Researcher: This site on a bacterial response regulator receiver protein mixes exposed leucines, phenylalanines and prolines with polar and charged groups. A binder has to cover the greasy surface without stranding those groups away from water. The starting point is an 80-residue helical minibinder.

Target: MTKKTKSVLIVDDNQQLRELVRLTLAFSEYQLHEAENAIEALQLIKQIRPDVILLDIMMPGDLNGLDVCAQIKSDPNIRDTRVIILSAKGQKMDLVAGDLVGADAYFVKPFSPISLLESIDGHAPPNRQW

Starting binder: PSAAYLRIRERYGLSEAEFRALVAEVDERMQPILRFMLTSPAWAEDREELIERYGSLENLKAYYGPSFLEYVVRRYRARQ

Predicted starting complex, target first:
Amino acid sequence: MTKKTKSVLIVDDNQQLRELVRLTLAFSEYQLHEAENAIEALQLIKQIRPDVILLDIMMPGDLNGLDVCAQIKSDPNIRDTRVIILSAKGQKMDLVAGDLVGADAYFVKPFSPISLLESIDGHAPPNRQW
Amino acid sequence: PSAAYLRIRERYGLSEAEFRALVAEVDERMQPILRFMLTSPAWAEDREELIERYGSLENLKAYYGPSFLEYVVRRYRARQ
């Protein structure tokens, strides 16, 4: 059987953070996709069905990352998608909200590049921060 | 190579050629990540903590290097 390359969707309006994630994921063989907002992310999720989504909470527009996570986890066809939430430092309410919408892991910026890689692979503990 | 790197070589049974290639890959890939973390405006509010704690790219490499190497080695072995 052909080995399947894990696909990762980065949803973050910050180009510099997406660049850090690209450099980090280059340690492995991932198919990487990017979205700058929730609407684009929801469209790409339907199109590509990524294995893992890295999801920033704070994005411009009417929908944020918590809304995207909630839609993923409420849809039985895609709720097994691994959702890793990225949040700004010091946002306790985002941690609570992430748990309520069913996020699989939660990182506060700045985060360890290796901890992120391990979480994408499914090995890192949820909500761990460096 | 550091003692932590050599211990990883022994733990995973890497030949000299395998070890050299994997260390070179880690060193090449890790430096721009660590440099990005130290200098990126996206991390500006927390950059002072990283600089204060680790002080330099060399110190960050010593801190993160074994973790990056072990990650790469595990994936290499998974493909064997």

Modeller: All the structures and binding outcomes here are computed, not measured.

Researcher: The first mutant combines Ile33Leu and Tyr71Val. Binder Ile33 rests on target Leu23, Phe27 and Pro113. Binder Tyr71 lies against target Phe27, Ile114 and Leu117 and hydrogen-bonds to Asp121. What happens?

Modeller: It ranks worse, with no reliable bound arrangement, so the start remains the working design. Valine lacks tyrosine's reach and hydroxyl, which may matter, but either edit could be responsible.

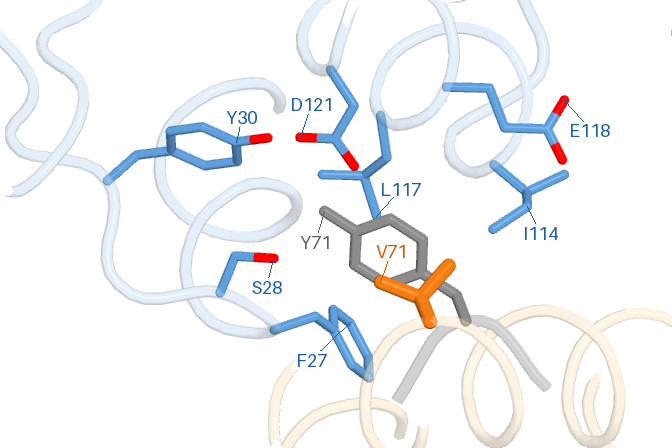
Tyr71Val is shown with the old side chain gray, the new one orange, and target residues including Phe27, Ile114 and Asp121 blue. Throughout, dashed lines are the polar contacts of just the one model drawn; the description keeps to bonds found in a majority of the models.

Researcher: What about Phe36Asn with Phe68Ser? In binder helix 2, Phe36 touches target Gln16, Glu19 and Leu20. In binder helix 4, Phe68 touches target Phe27, Pro113 and Ile114.

Modeller: The modelled interaction gets far weaker, and the binder cannot be placed with confidence. Trading both rings for small polar groups probably removes too much nonpolar surface.

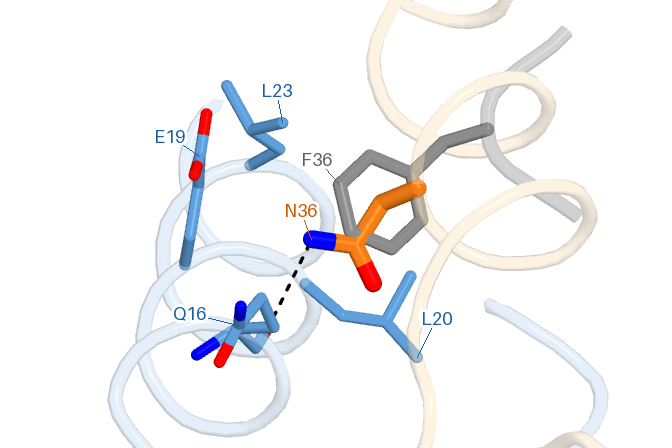
Phe36Asn appears beside target Gln16, Glu19, Leu20 and Leu23.

Researcher: And Tyr71Asn alone, replacing the helix 4 ring that reaches target Phe27 and Asp121?

Modeller: That is computed to be unfavorable, and the pose is uncertain. Asparagine can hydrogen-bond, but is probably too short and polar to stand in for the ring.

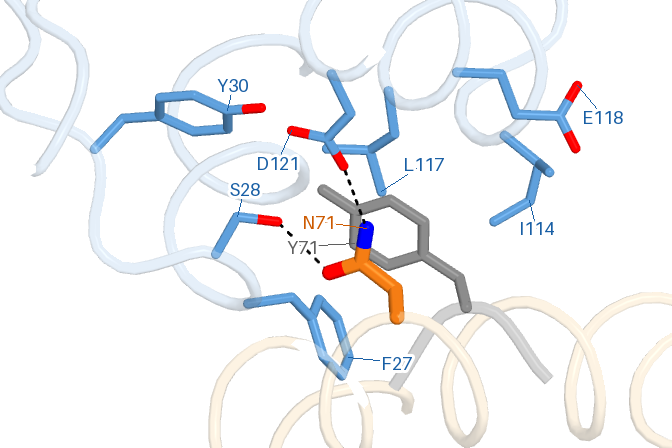
Tyr71Asn is shown with target Phe27, Ile114, Leu117 and Asp121.

Researcher: Arg29Glu and Met37Arg both change helix 2, where the arginine leans on target Phe27 and the methionine on target Pro113. How does the pair fare?

Modeller: It ranks far worse and gives no dependable pose. Charge near a nonpolar patch could be costly at binder position 37, as could the charge reversal at 29. This mutant cannot separate them.

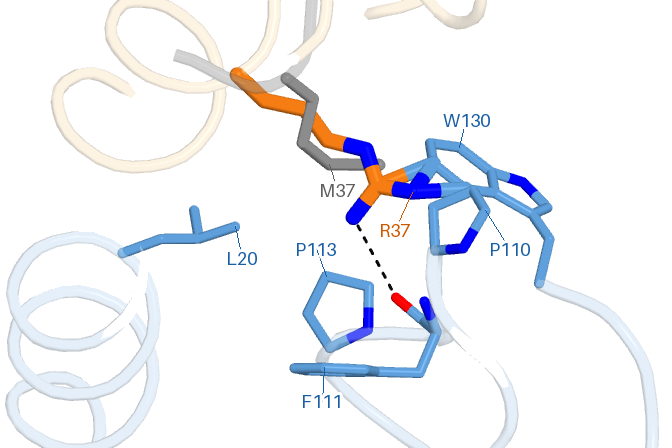
Met37Arg is drawn near target Leu20, Pro110, Phe111 and Pro113.

Researcher: Suppose that same arginine, against target Phe27, is edited alone: Arg29Lys.

Modeller: The modelled interaction gets stronger, and Lys29 enters the working design. It still meets target Phe27, and now also touches target Ala26 and hydrogen-bonds to its backbone. An amine suits an exposed backbone carbonyl, though that bond alone may not explain the gain.

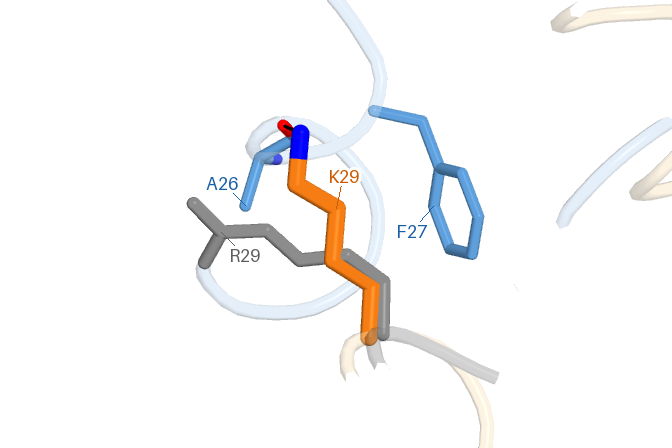
Arg29Lys is shown beside target Ala26 and Phe27.

Researcher: Binder Tyr63, in helix 4, has no lasting contact with the target. What does Tyr63Gln do?

Modeller: The ranking is essentially unchanged, so the edit is left out. Glutamine finds no steady partner either. Binder Met37 and Tyr64 lose touch with target Pro113 and Ser112, respectively, at no evident cost.

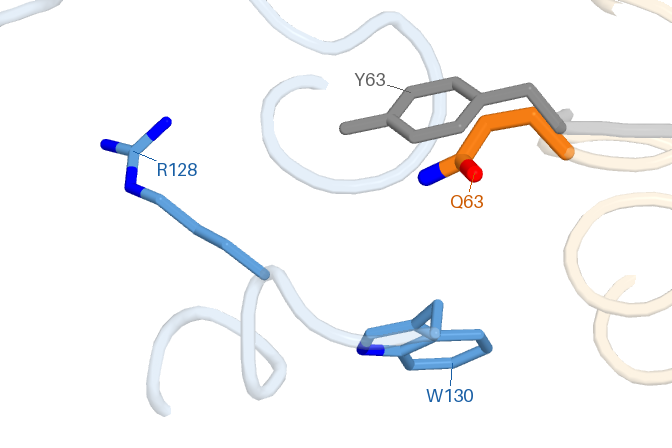
Tyr63Gln appears with target Arg128 and Trp130.

Researcher: Next is Glu49Gly in helix 3. The glutamate pairs with target Lys89 in the starting model, but has no steady contact in the working design.

Modeller: This mutant ranks better and becomes the working design. Glycine makes no steady contact, and binder Phe68 slips off target Pro113, so the contacts do not explain the improvement.

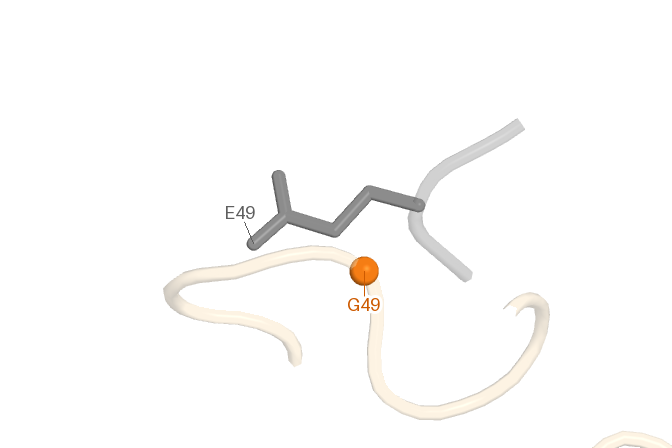
Glu49Gly is shown with the old binder laid onto the new pose and no target residue close enough to draw.

Researcher: Now take Ile33Leu with Phe36Val. The isoleucine touches target Leu23, Phe27 and Pro113, and the phenylalanine currently touches target Gln16 and Leu20.

Modeller: The pair is computed to be favorable, and both edits are kept. Binder Leu33 and Val36 each settle on target Leu20 and Leu23, with the valine also reaching Glu19. Binder Met37 gains target Leu20 and binder Phe68 regains target Pro113, while binder Val72 eases off target Phe27. Aliphatic side chains may mesh better with the target's leucines, but neither edit can take the credit alone.

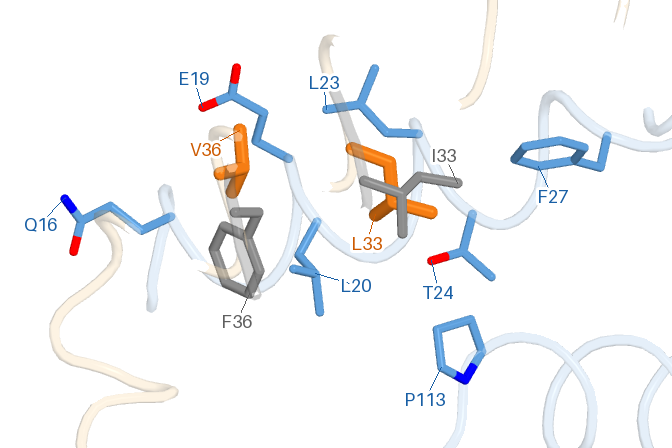
Ile33Leu and Phe36Val are drawn with target Glu19, Leu20, Leu23 and Phe27.

Researcher: What about Lys29Arg plus Tyr71Phe? The lysine meets target Ala26 and Phe27. The tyrosine covers target Phe27, Ser28, Ile114 and Leu117, hydrogen-bonding to Tyr30 and Asp121.

Modeller: They rank about level with the working design and are not adopted. Arginine keeps the lysine's contacts, backbone bond included. Phenylalanine keeps the ring packing without the hydrogen bonds, suggesting that the ring matters more than the hydroxyl, although the edits could offset each other.

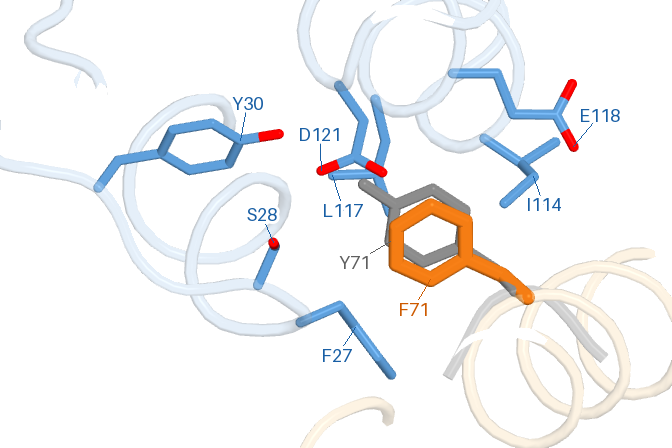
Tyr71Phe is shown among target Phe27, Tyr30, Ile114, Leu117 and Asp121.

Researcher: Another mutant pairs Lys29Glu with Val72Ile. The lysine bonds to the backbone of target Ala26, while the valine, in helix 4, only grazes target Phe27.

Modeller: The modelled interaction gets much weaker. Both new side chains touch target Phe27, but the backbone bond disappears, as does the bond from binder Tyr71 to target Tyr30. Glutamate cannot donate a hydrogen bond to a carbonyl, making it a plausible culprit, but the isoleucine may contribute.

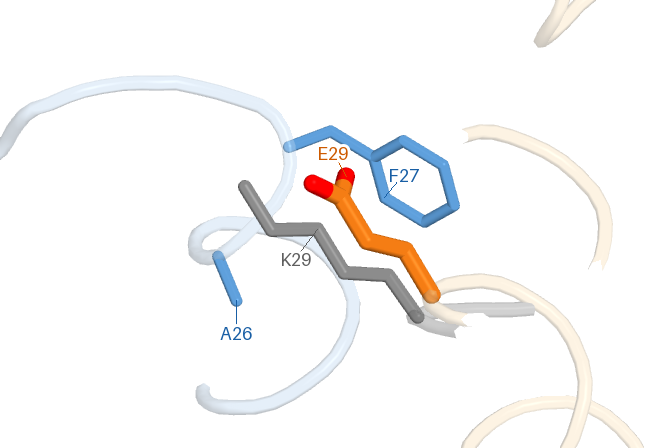
Lys29Glu appears beside target Ala26 and Phe27.

Researcher: Binder Asp46, in helix 3, sits against target Pro110. How does Asp46Phe compare?

Modeller: It makes no appreciable difference to the ranking, so aspartate stays. The ring touches target Pro110 and Trp130, and binder Trp43 picks up target Leu17, but the extra contact brings no predicted benefit here.

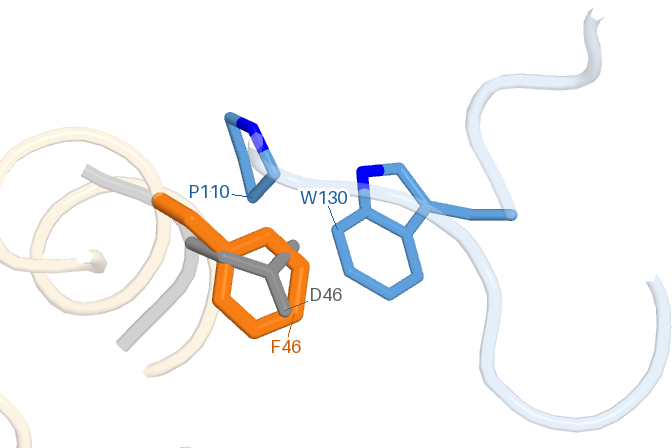
Asp46Phe is drawn with target Pro110 and Trp130.

Researcher: And Arg75Met? That helix 4 arginine touches target Ser28 and hydrogen-bonds to it.

Modeller: The modelled interaction holds about steady, and the working design is unchanged. Methionine has no persistent partner. The lost bond may be worth little in water, or new packing elsewhere, such as binder Val72 on target Phe27, may compensate.

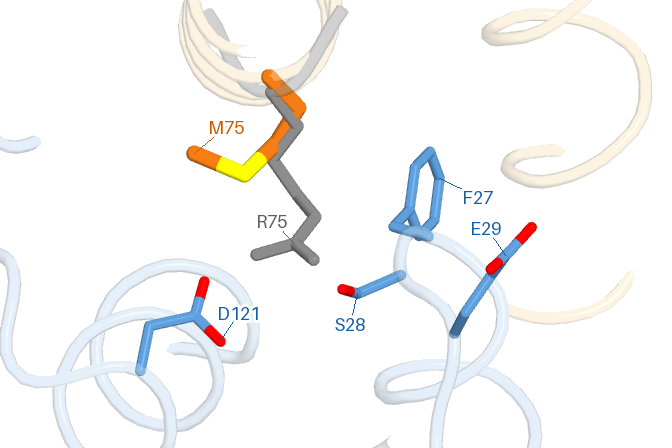
Arg75Met is shown near target Phe27, Ser28, Glu29 and Asp121.

Researcher: Consider Trp43Leu with Tyr63Gln. The tryptophan, in a binder loop, lies on target Leu20, Pro110 and Phe111. The tyrosine still has no steady contact.

Modeller: This mutant ranks better, and both edits carry forward. Binder Leu43 meets target Gln16, Leu17 and Leu20. Target Gln16 also gains packing from binder Ser40 and a hydrogen bond with the backbone of binder Ala42. Binder Gln63 stays out of contact and is neutral alone in an earlier design, so the leucine is the likelier cause, perhaps by letting the loop sit closer.

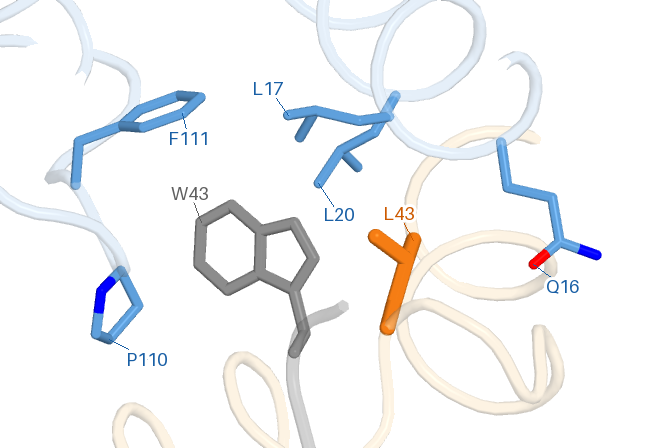
Trp43Leu appears with target Gln16, Leu17, Leu20, Pro110 and Phe111.

Researcher: What does Phe68Ser do by itself? The ring now contacts target Phe27, Pro113, Ile114 and Leu117.

Modeller: It is computed to be strongly unfavorable. Of those partners, serine retains only Phe27, and binder Leu43 loses target Gln16. A small hydroxyl-bearing side chain probably leaves this hydrophobic patch poorly filled.

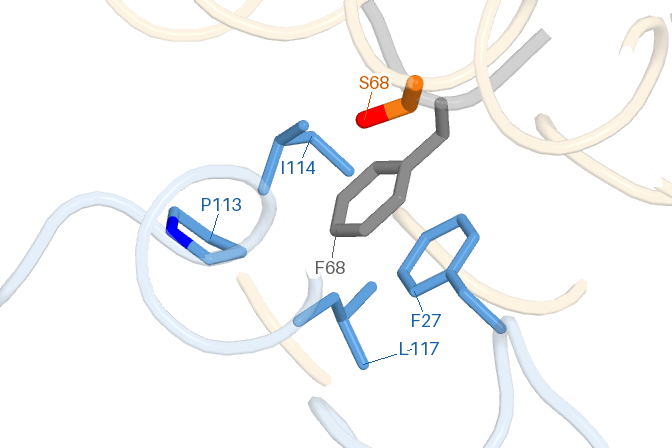
Phe68Ser is shown against target Phe27, Pro113, Ile114 and Leu117.

Researcher: And Lys29Arg by itself, where the lysine touches target Ala26 and Phe27 and makes its backbone bond?

Modeller: It ranks far worse, although arginine makes the same contacts, which therefore offer no explanation. The direction agrees with the earlier gain from lysine. The level result alongside Tyr71Phe suggests that the cost depends on the rest of the binder.

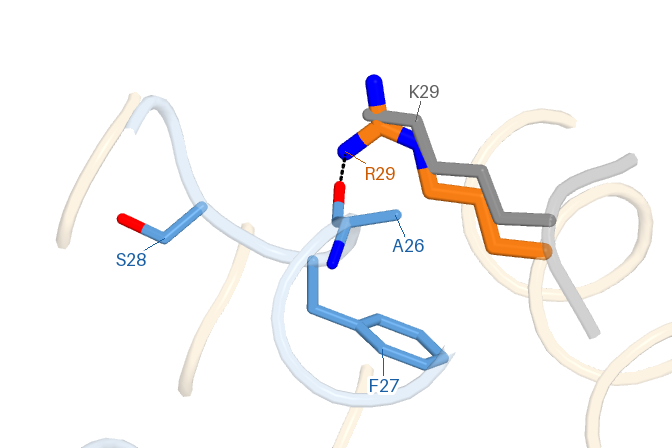
Lys29Arg is drawn beside target Ala26, Phe27 and Ser28.

Researcher: Binder Leu50, in helix 3, rests on target Pro110. What comes of Leu50Lys?

Modeller: The modelled interaction gets weaker, so leucine stays. Lysine holds no steady contact, binder Ser40 and Ala42 lose their packing and hydrogen bond with target Gln16, and binder Met30 leaves target Phe27. Nonpolar contact with the proline may help seat the wider interface.

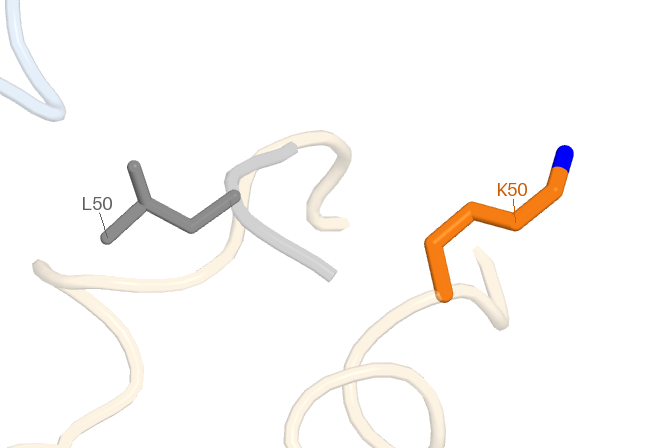
Leu50Lys is shown with the old binder overlaid on the new pose and no target residue near enough to draw.

Researcher: What about Asp46Phe in the present working design? Here the aspartate only brushes target Leu17, Lys109 and Pro110.

Modeller: It ranks better and is kept. The ring nestles against target Leu17, Leu20, Lys109, Pro110 and Phe111. The backbone of binder Ala42 gains a hydrogen bond to target Asn14, and binder Leu50 and Tyr54 reach target Trp130. The ring now covers surface formerly held by binder Trp43, so Trp43Leu plausibly makes room for an edit that is neutral beside the tryptophan.

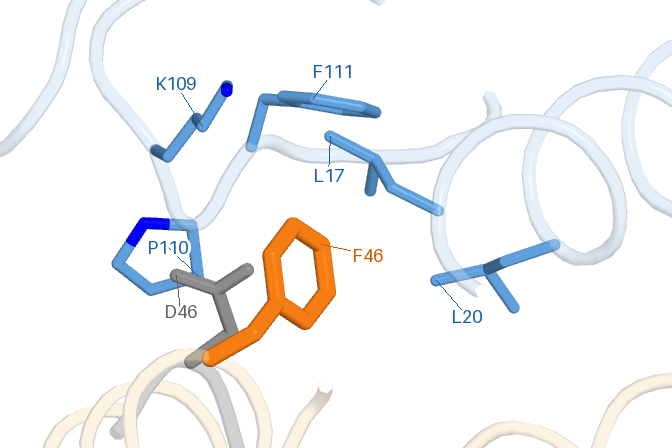
Asp46Phe appears among target Leu17, Leu20, Lys109, Pro110 and Phe111.

Researcher: Which design is best overall?

Modeller: That last mutant, which ranks far better than the start and has a confidently predicted interface. It carries Arg29Lys, Ile33Leu, Phe36Val, Trp43Leu, Asp46Phe, Glu49Gly and Tyr63Gln.

Final binder: PSAAYLRIRERYGLSEAEFRALVAEVDEKMQPLLRVMLTSPALAEFREGLIERYGSLENLKAQYGPSFLEYVVRRYRARQ

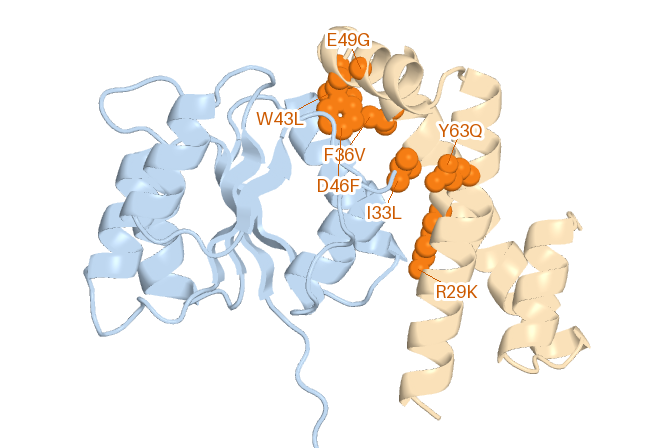
The whole final complex shows the target in pale blue and the binder in pale orange, with side chains that differ from the start as orange spheres.

Researcher: So what does this target want from a binder?

Modeller: The predictions favor well-fitted nonpolar cover with hydrogen bonds at its edges. Around target Phe27, Pro113, Ile114 and Leu117, they favor aromatic rings at binder positions 68 and 71. Along target Leu20 and Leu23, they favor the binder's aliphatic pair Leu33 and Val36. Near target Leu17, Pro110 and Phe111, they favor binder Leu43 together with Phe46, supported by Leu50. At the rim, binder Lys29 is preferred beside the backbone of target Ala26, and the binder's loop backbone meets target Asn14 and Gln16. Binder positions 63 and 75 appear more tolerant.

The predictions argue against small polar residues at binder positions 68 and 71, lysine at 50, and arginine in place of Lys29. Glutamate at 29, asparagine at 36 and arginine at 37 are also suspect, though seen only in paired edits. Added bulk is not enough in itself: a large nonpolar side chain seems to be favored where its neighbors leave it room to fit.